Designing a minibinder against the ribonuclease VapC

The starting design is a helical minibinder of 66 residues that lays its third and fourth helices against the ribonuclease VapC. The structures and binding outcomes described here all come from computation, and none has been measured.

Target sequence, which may be one domain of the protein: MTVYILDTGAIISRNINLISGNICIPVSVMGEIRKGKLKRNMDEISEYISVIDPSHNFKKLVRKAAEETGDIRVLSETDIDVISAALEISGIIVSDDYAIQNVAGKMGIKYIGVEKETIKKQMEWQFRCTGCRKIYSKFVPVCEICGHAVKRFPK

Starting binder sequence: QREEQARRIAEEILRTGDVEKWARRAYPEEVYRRAMTLLLEMADPDDPRILEMITALNRRANELRQ

Predicted structure:
């Protein structure tokens, strides 16, 4: 079952209804919503949203990645928590923030934008052997090289 | 059994420094996910190899995801 991790901008967007799957946000993002202008909707959305407090070890690792990409100075603590949560629970990040996307990409964390067009891009797949990692241009169920399953993954 | 596999993988990666030996195998997704967590718990926080190791395991787990 797919879990989506939303930053503050994504959770308050009108496009949140386009997300087909479970929605999860860090405790810190929930805190920002409660302090902001948008706390009026908390009762309406809280039943559909899970909350996570990402562990210290994952946050430390994400900060290290952000230092290497050069994004550490432009990422807030809540941004770090979004990336950390996604890594820890294998979620897909929903954010239009380029710094979040850049760090996520470095760490192999999947992400999509809030816009529907970005969701469509996430559906553009290639087929890769789970054993030898050979890439196929079209689906074959069993790898011709090593006999392991061939599965789809995003380009 | 999967917990034991994940622990062995994390321990061997830390001991040898060779994450790719294990990442190119085809263990179940959850084994790689658990190995990531164990590796982060076991490793020195300042180990310069940890980011690359976790990234490799995360990418492999994503490849195996159904």
């Amino acid at each position: 079952m797919t879990v989506y991790i939303l930053d503050t901008g994504a959770i308050i967007s009108r496009n949140i209804n386009l997300i087909s799957g479970n929605i999860c946000i860090p405790v810190s993002v929930m805190g920002e919503i409660r302090k902001g202008k948008l706390k009026r909707n908390m009762d309406e959305i809280s039943e559909y949203i899970s909350v996570i407090d990402p562990s210290h070890n994952f946050k430390k690792l994400v900060r290290k990645a952000a230092e290497e990409t050069g994004d550490i100075r432009v990422l807030s603590e809540t941004d770090i928590d979004v990336i950390s949560a996604a890594l820890e629970i294998s979620g897909i990040i929903v954010s239009d923030d380029y710094a979040i996307q850049n760090v996520a990409g470095k760490m192999g964390i999947k992400y999509i934008g809030v816009e529907k067009e970005t969701i469509k891009k996430q559906m553009e797949w290639q087929f890769r052997c789970t054993g030898c990692r050979k890439i196929y241009s079209k689906f074959v169920p069993v790898c011709e090289i090593c006999g392991h399953a061939v599965k789809r993954f995003p380009k | 059994q999967r917990e034991e596999q994940a622990r062995r993988i994390a321990e061997e990666i830390l001991r040898t420094g060779d994450v790719e030996k294990w990442a190119r195998r085809a263990y179940p997704e959850e084994v790689y996910r658990r190995a990531m967590t164990l590796l982060l718990e076991m490793a020195d926080p300042d180990d310069p190899r940890i980011l690359e190791m976790i990234t490799a395991l995360n990418r492999r787990a994503n490849e195996l995801r159904q």

On the binder's third helix, L40 rests against target N57, F58 and L61, while M36 meets target L87 and R33 reaches target S90. The fourth helix brings I50, L51, I54 and T55 to a largely nonpolar surface around target L61 and M107. Farther along, binder N58, R59, N62 and R65 form hydrogen bonds to the target's backbone, at G105 through G108 and at S90. Each step makes a change to the reference, the best design so far, and is judged against it.

Step 1. The change is L51F, on the binder's fourth helix, where leucine lies against target L61, K64, A65 and M107. Predicted affinity is much lower, and the starting design remains the reference. The variant has no reliably modelled position on the target, so its contacts cannot be read. A rigid aromatic ring may fit poorly where the smaller leucine sits.

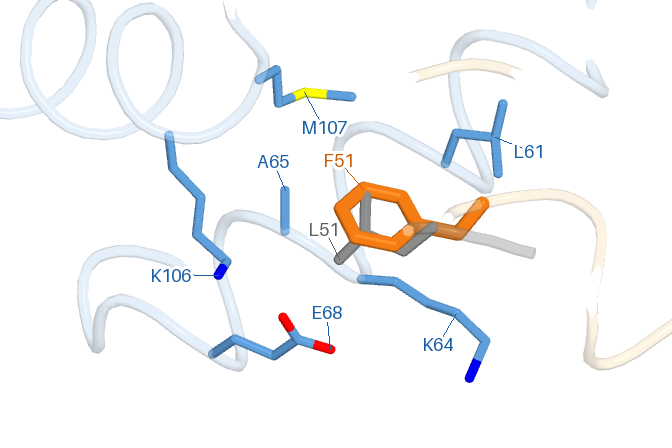
L51F beside target L61, K64, A65 and M107, with the old side chain in gray, the new one in orange and target residues in blue. The close-ups each come from a single predicted structure, whose polar contacts are dashed; some don't hold up in repeat predictions, and the text doesn't count them.

Step 2. L51K puts a flexible, positively charged side chain in place of the same binder leucine, among target L61, K64, A65 and M107. This gives a much lower predicted affinity and is discarded. The binding arrangement is again uncertain. Partly burying a charge among nonpolar groups, close to the target's own K64, is probably costly.

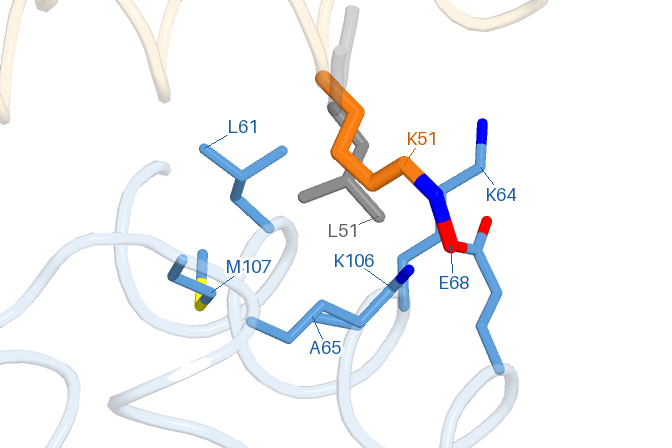
L51K with target L61, K64, A65, E68 and M107.

Step 3. I50V removes one carbon from a residue on the binder's fourth helix that contacts target L61. Predicted affinity is higher, and this variant becomes the reference. Valine only grazes L61, while binder L40 loses its contact with that residue and binder P45 loses its contact with target K60. These losses do not explain the gain, though a smaller side chain might let the helix settle more comfortably.

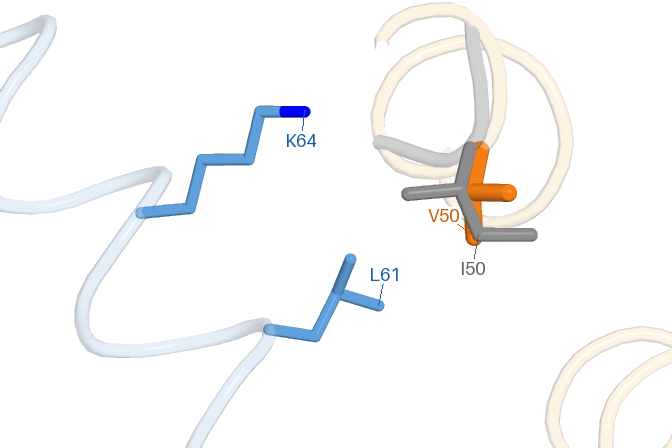
I50V near target L61 and K64.

Step 4. R65N alters the binder's tail, where arginine hydrogen-bonds to the backbone of target S90 and sits near the like charge of target K110. Predicted affinity is about the same, so the reference keeps arginine. Asparagine makes no bond to S90 and just brushes K110. Losing a hydrogen bond and relieving a repulsion may roughly cancel.

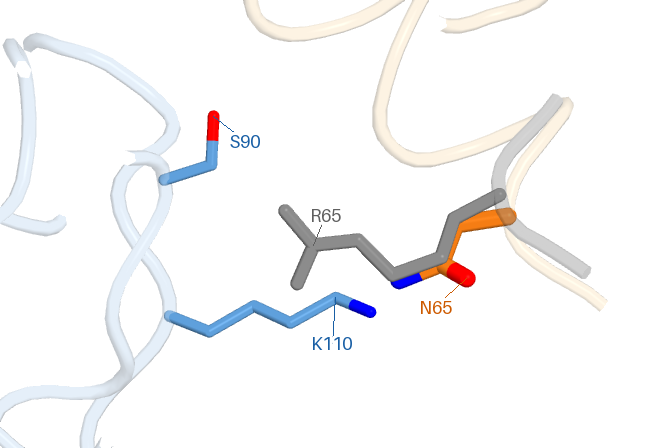
R65N with target S90 and K110.

Step 5. R59E reverses a charge on the binder's fourth helix. The arginine hydrogen-bonds to the backbone of target G105 and K106 and leans on G108. With glutamate, predicted affinity is far lower, and the change is dropped. The G108 contact survives, but both hydrogen bonds disappear. The likely reason is that backbone carbonyls at the end of a target helix suit a positive hydrogen-bond donor, and glutamate is a negative acceptor.

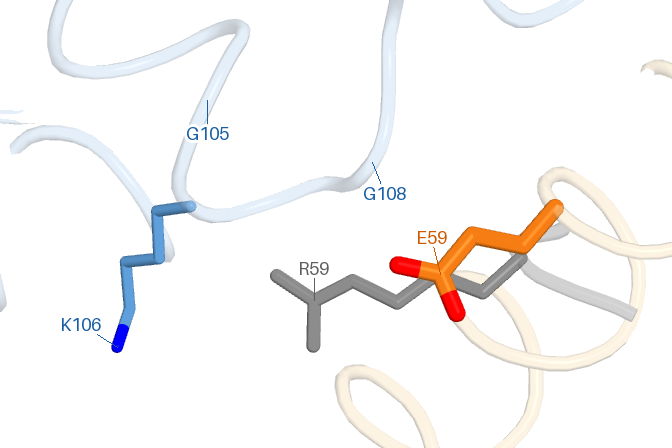
R59E beside target G105, K106 and G108.

Step 6. T55D places an acid on the binder's fourth helix, where threonine touches target M107. The result is a much lower predicted affinity, and threonine stays. No dependable model of the complex emerges. A carboxylate pressed against methionine would presumably give up water without finding a polar partner.

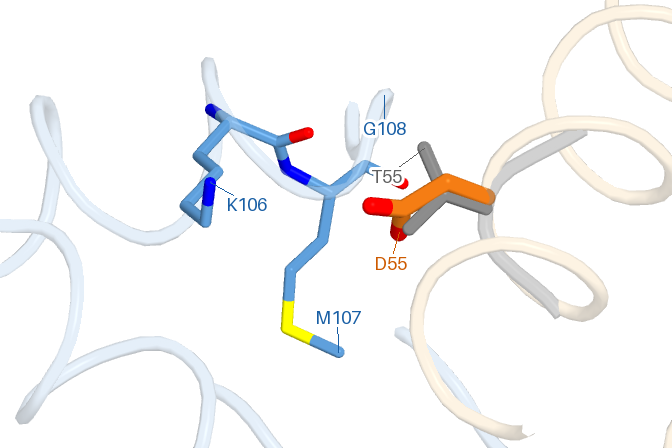
T55D, laid onto the earlier design's pose, with target K106, M107 and G108.

Step 7. T55I gives the same binder position, next to target M107, a larger nonpolar side chain. Predicted affinity is essentially unchanged, and the change is not adopted. Isoleucine contacts both K106 and M107 of the target. Binder L40 regains target L61 and binder L51 reaches target E68, but binder E52 also comes near that like-charged glutamate. The site seems to tolerate an uncharged, branched residue without rewarding the extra contact.

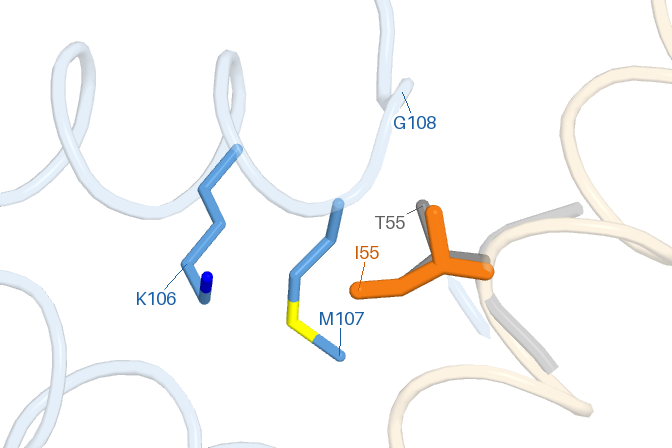
T55I with target K106, M107 and G108.

Step 8. R59Y puts an aromatic residue in place of the binder arginine that touches target G108 and bonds to the backbone of G105 and K106. Predicted affinity comes out much lower, so arginine is retained. Tyrosine preserves the G105 bond and the G108 contact but loses the bond to K106. Taken with step 5, this suggests that arginine's positive charge and multiple donor groups matter here, and that a hydroxyl cannot replace them.

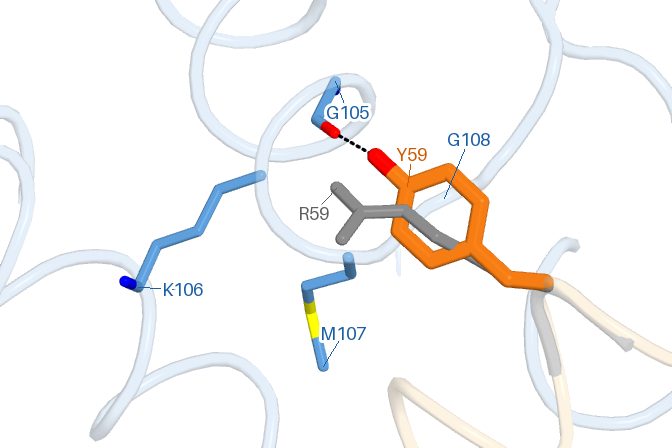
R59Y near target G105, K106, M107 and G108.

Step 9. L51H exchanges the binder leucine among target L61, K64, A65 and M107 for a polar ring. Predicted affinity is far lower, and the reference stands. The variant cannot be placed on the target with any certainty. Histidine is flat and needs hydrogen-bond partners, both plausible drawbacks on this mostly nonpolar patch.

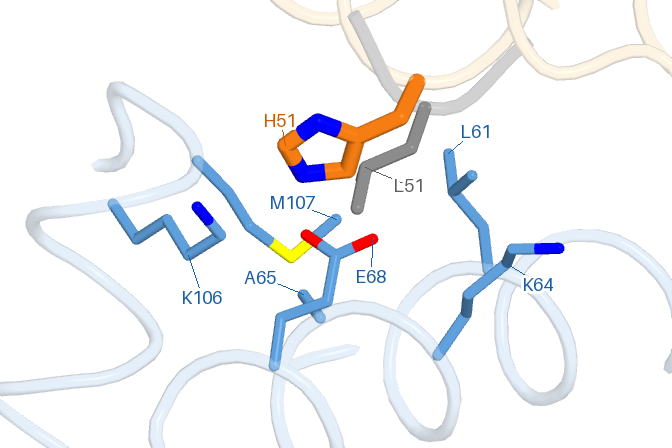
L51H among target L61, K64, A65 and M107.

Step 10. L51W brings the largest side chain to the spot where binder leucine meets target L61, K64, A65 and M107. A much lower predicted affinity follows, and leucine is kept. Here too the modelled arrangement is unreliable. Since tryptophan and phenylalanine are both hydrophobic, the site probably selects for size and shape as well as nonpolar character.

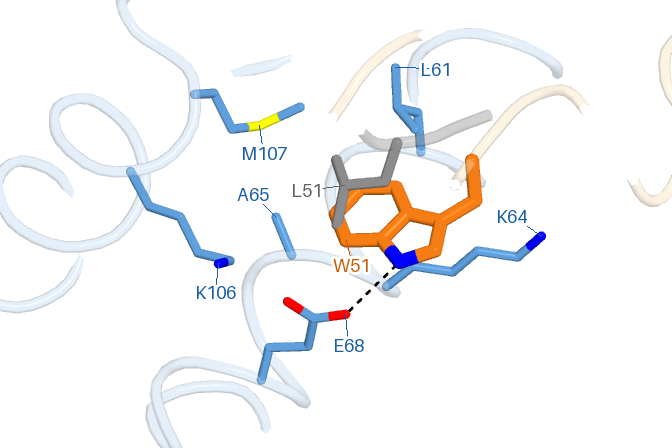
L51W with target L61, K64, A65, K106 and M107.

Step 11. R33I changes the binder's third helix, where arginine both touches and hydrogen-bonds to target S90. Predicted affinity is higher, and the new reference carries I50V and R33I. Isoleucine still lies against S90, and binder N62 and R65 each gain a hydrogen bond to that serine. Meanwhile, binder M36 loses target L87 and binder L51 loses target K64. Removing the long arginine may free the serine for better-placed partners.

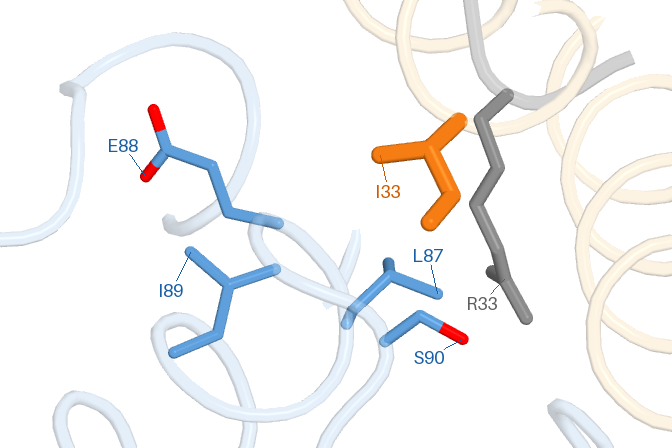
R33I beside target L87, E88, I89 and S90.

Step 12. L51F is tried on this reference, in which the binder leucine contacts target L61, A65 and M107. Predicted affinity is lower, and the change is not kept. This time the complex can be read: the ring touches target L61, K106 and M107 but leaves A65. Binder I33 gains target I89, and binder N58 bonds to target S90. However, the backbone bonds from binder N58 to target M107 and from binder N62 to target G108 are lost, as is binder R59's contact with G108. The ring appears to shift the helix away from these partners.

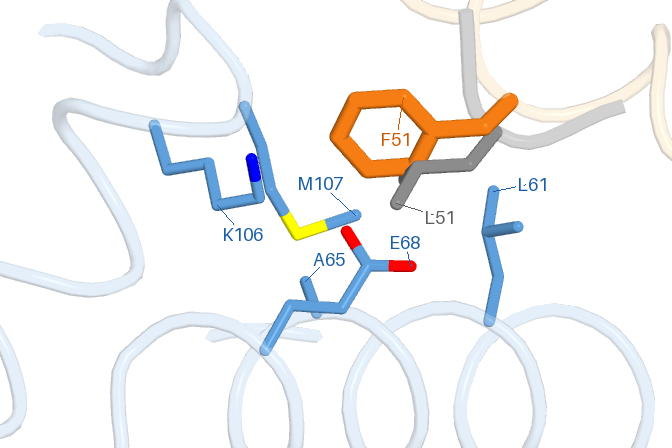
L51F with target L61, A65, E68, K106 and M107.

Step 13. N62D turns an amide on the binder's fourth helix into an acid of similar shape. The asparagine hydrogen-bonds to target S90 and to the backbone of G108, and it touches K110. Predicted affinity is much lower, so asparagine remains. Aspartate stays against K110 and forms a salt bridge with it, but loses both hydrogen bonds. It lacks the amide's donor group, and an exposed ion pair evidently does not make up for that.

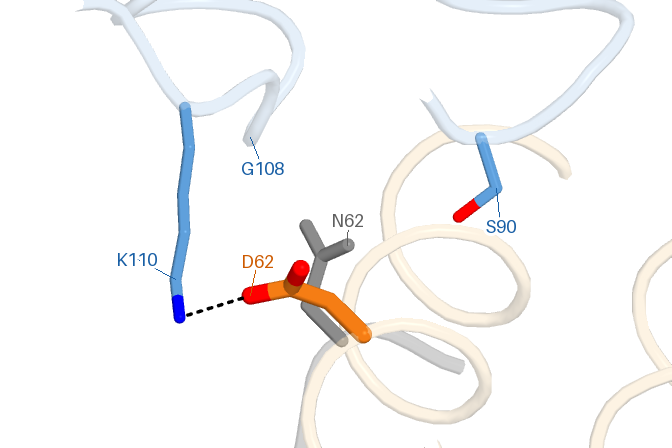
N62D with target S90, G108 and K110.

Step 14. L40I moves the branch point of a side chain on the binder's third helix that rests against target N57, F58 and L61. The variant has a far lower predicted affinity and is set aside. Isoleucine reaches the same target residues. Elsewhere, binder M36 gains target L87 and binder V50 gains target L61, while binder N58 loses L87 and binder N62 loses its bond to target S90. Branching near the backbone may disturb how the helices sit, although the contacts only partly explain so large an effect.

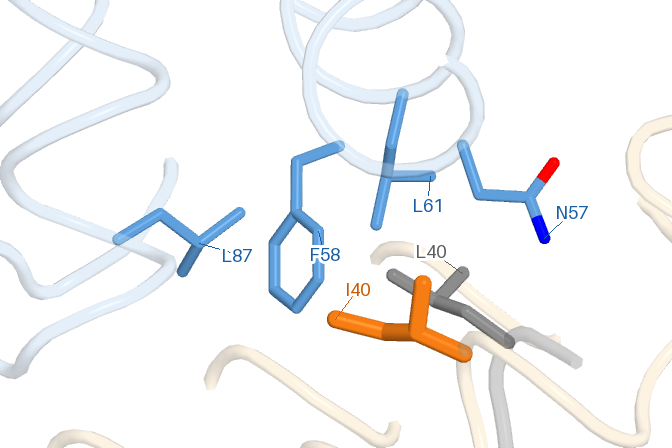
L40I against target N57, F58, L61 and L87.

Step 15. R65K swaps one positive residue for another in the binder's tail. The arginine now hydrogen-bonds to both the backbone and side chain of target S90, and is still near the like charge of target K110. With lysine, predicted affinity is higher, and R65K joins the reference. The bonds to S90 persist, while the close approach to K110 is gone. Lysine seems to relieve the repulsion without giving up the bonding, which asparagine did not manage on the earlier reference of step 4.

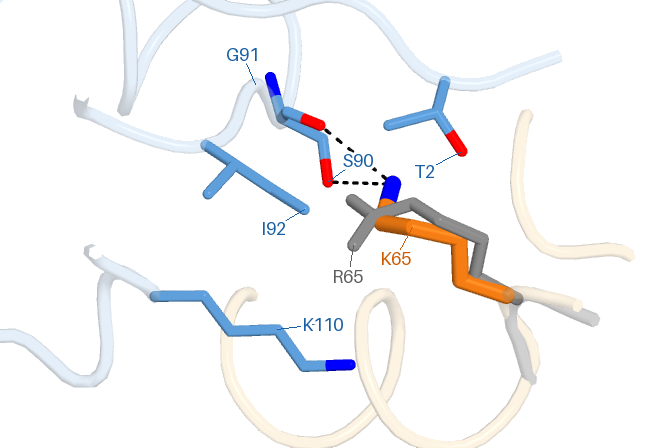
R65K near target S90, G91, I92 and K110.

Step 16. L51F is made on the reference that includes K65, where the binder leucine still meets target L61, A65 and M107. Predicted affinity is lower, and leucine is retained. The ring keeps those partners and adds target K106, and binder I33 gains target I89, but binder T55 loses target M107. As in step 12, the ring seems to make room for itself at a neighbor's expense.

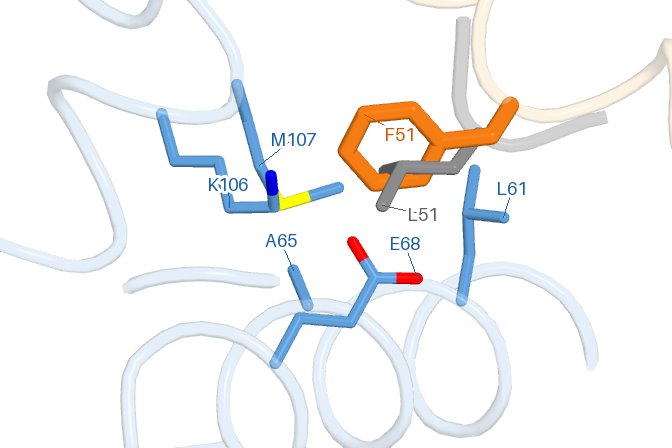
L51F among target L61, A65, K106 and M107.

The best design overall is that of step 15, which carries R33I, I50V and R65K. Its predicted affinity is much higher than that of the starting design, and its interface is modelled with confidence.

Final binder sequence: QREEQARRIAEEILRTGDVEKWARRAYPEEVYIRAMTLLLEMADPDDPRVLEMITALNRRANELKQ

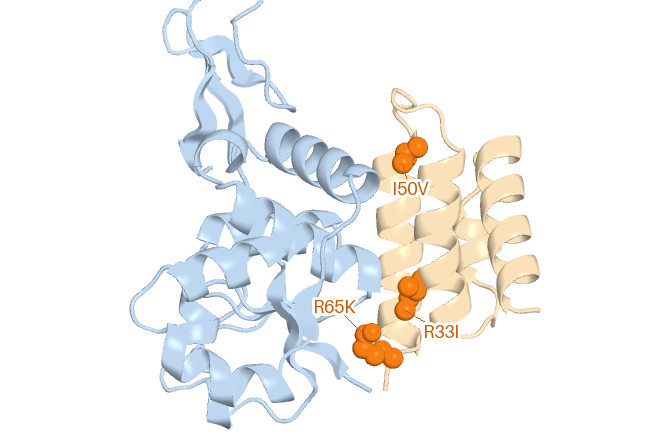
The whole final complex, with the target in pale blue, the binder in pale orange and the side chains that differ from the start as orange spheres.

For this target, the predictions favor a closely fitted nonpolar center on the surface formed by target F58, L61, A65, L87 and M107. Binder L40 and L51 are best left as leucines. Rings and a positive charge at 51, and even the isomer isoleucine at 40, all lower predicted affinity. Binder position 55 accepts threonine or isoleucine but not aspartate, and valine is favored over isoleucine at 50. Binder T37 and I54 also contact this surface, though neither was varied.

Beside that center, the predictions favor hydrogen-bond donors facing the target's exposed backbone and S90. Binder N58, also never varied, bonds to target M107 and G108, and binder N62 bonds to target G108 and S90. Lysine is favored at binder 65, and isoleucine at 33 appears to leave S90 available to these polar neighbors. Arginine is preferred at binder 59, although the final model shows it only touching target G108, so the role of its earlier hydrogen bonds is uncertain. The changes to avoid are acids at binder 55, 59 and 62, even when a salt bridge is on offer, and bulky residues that add contacts while displacing those around them.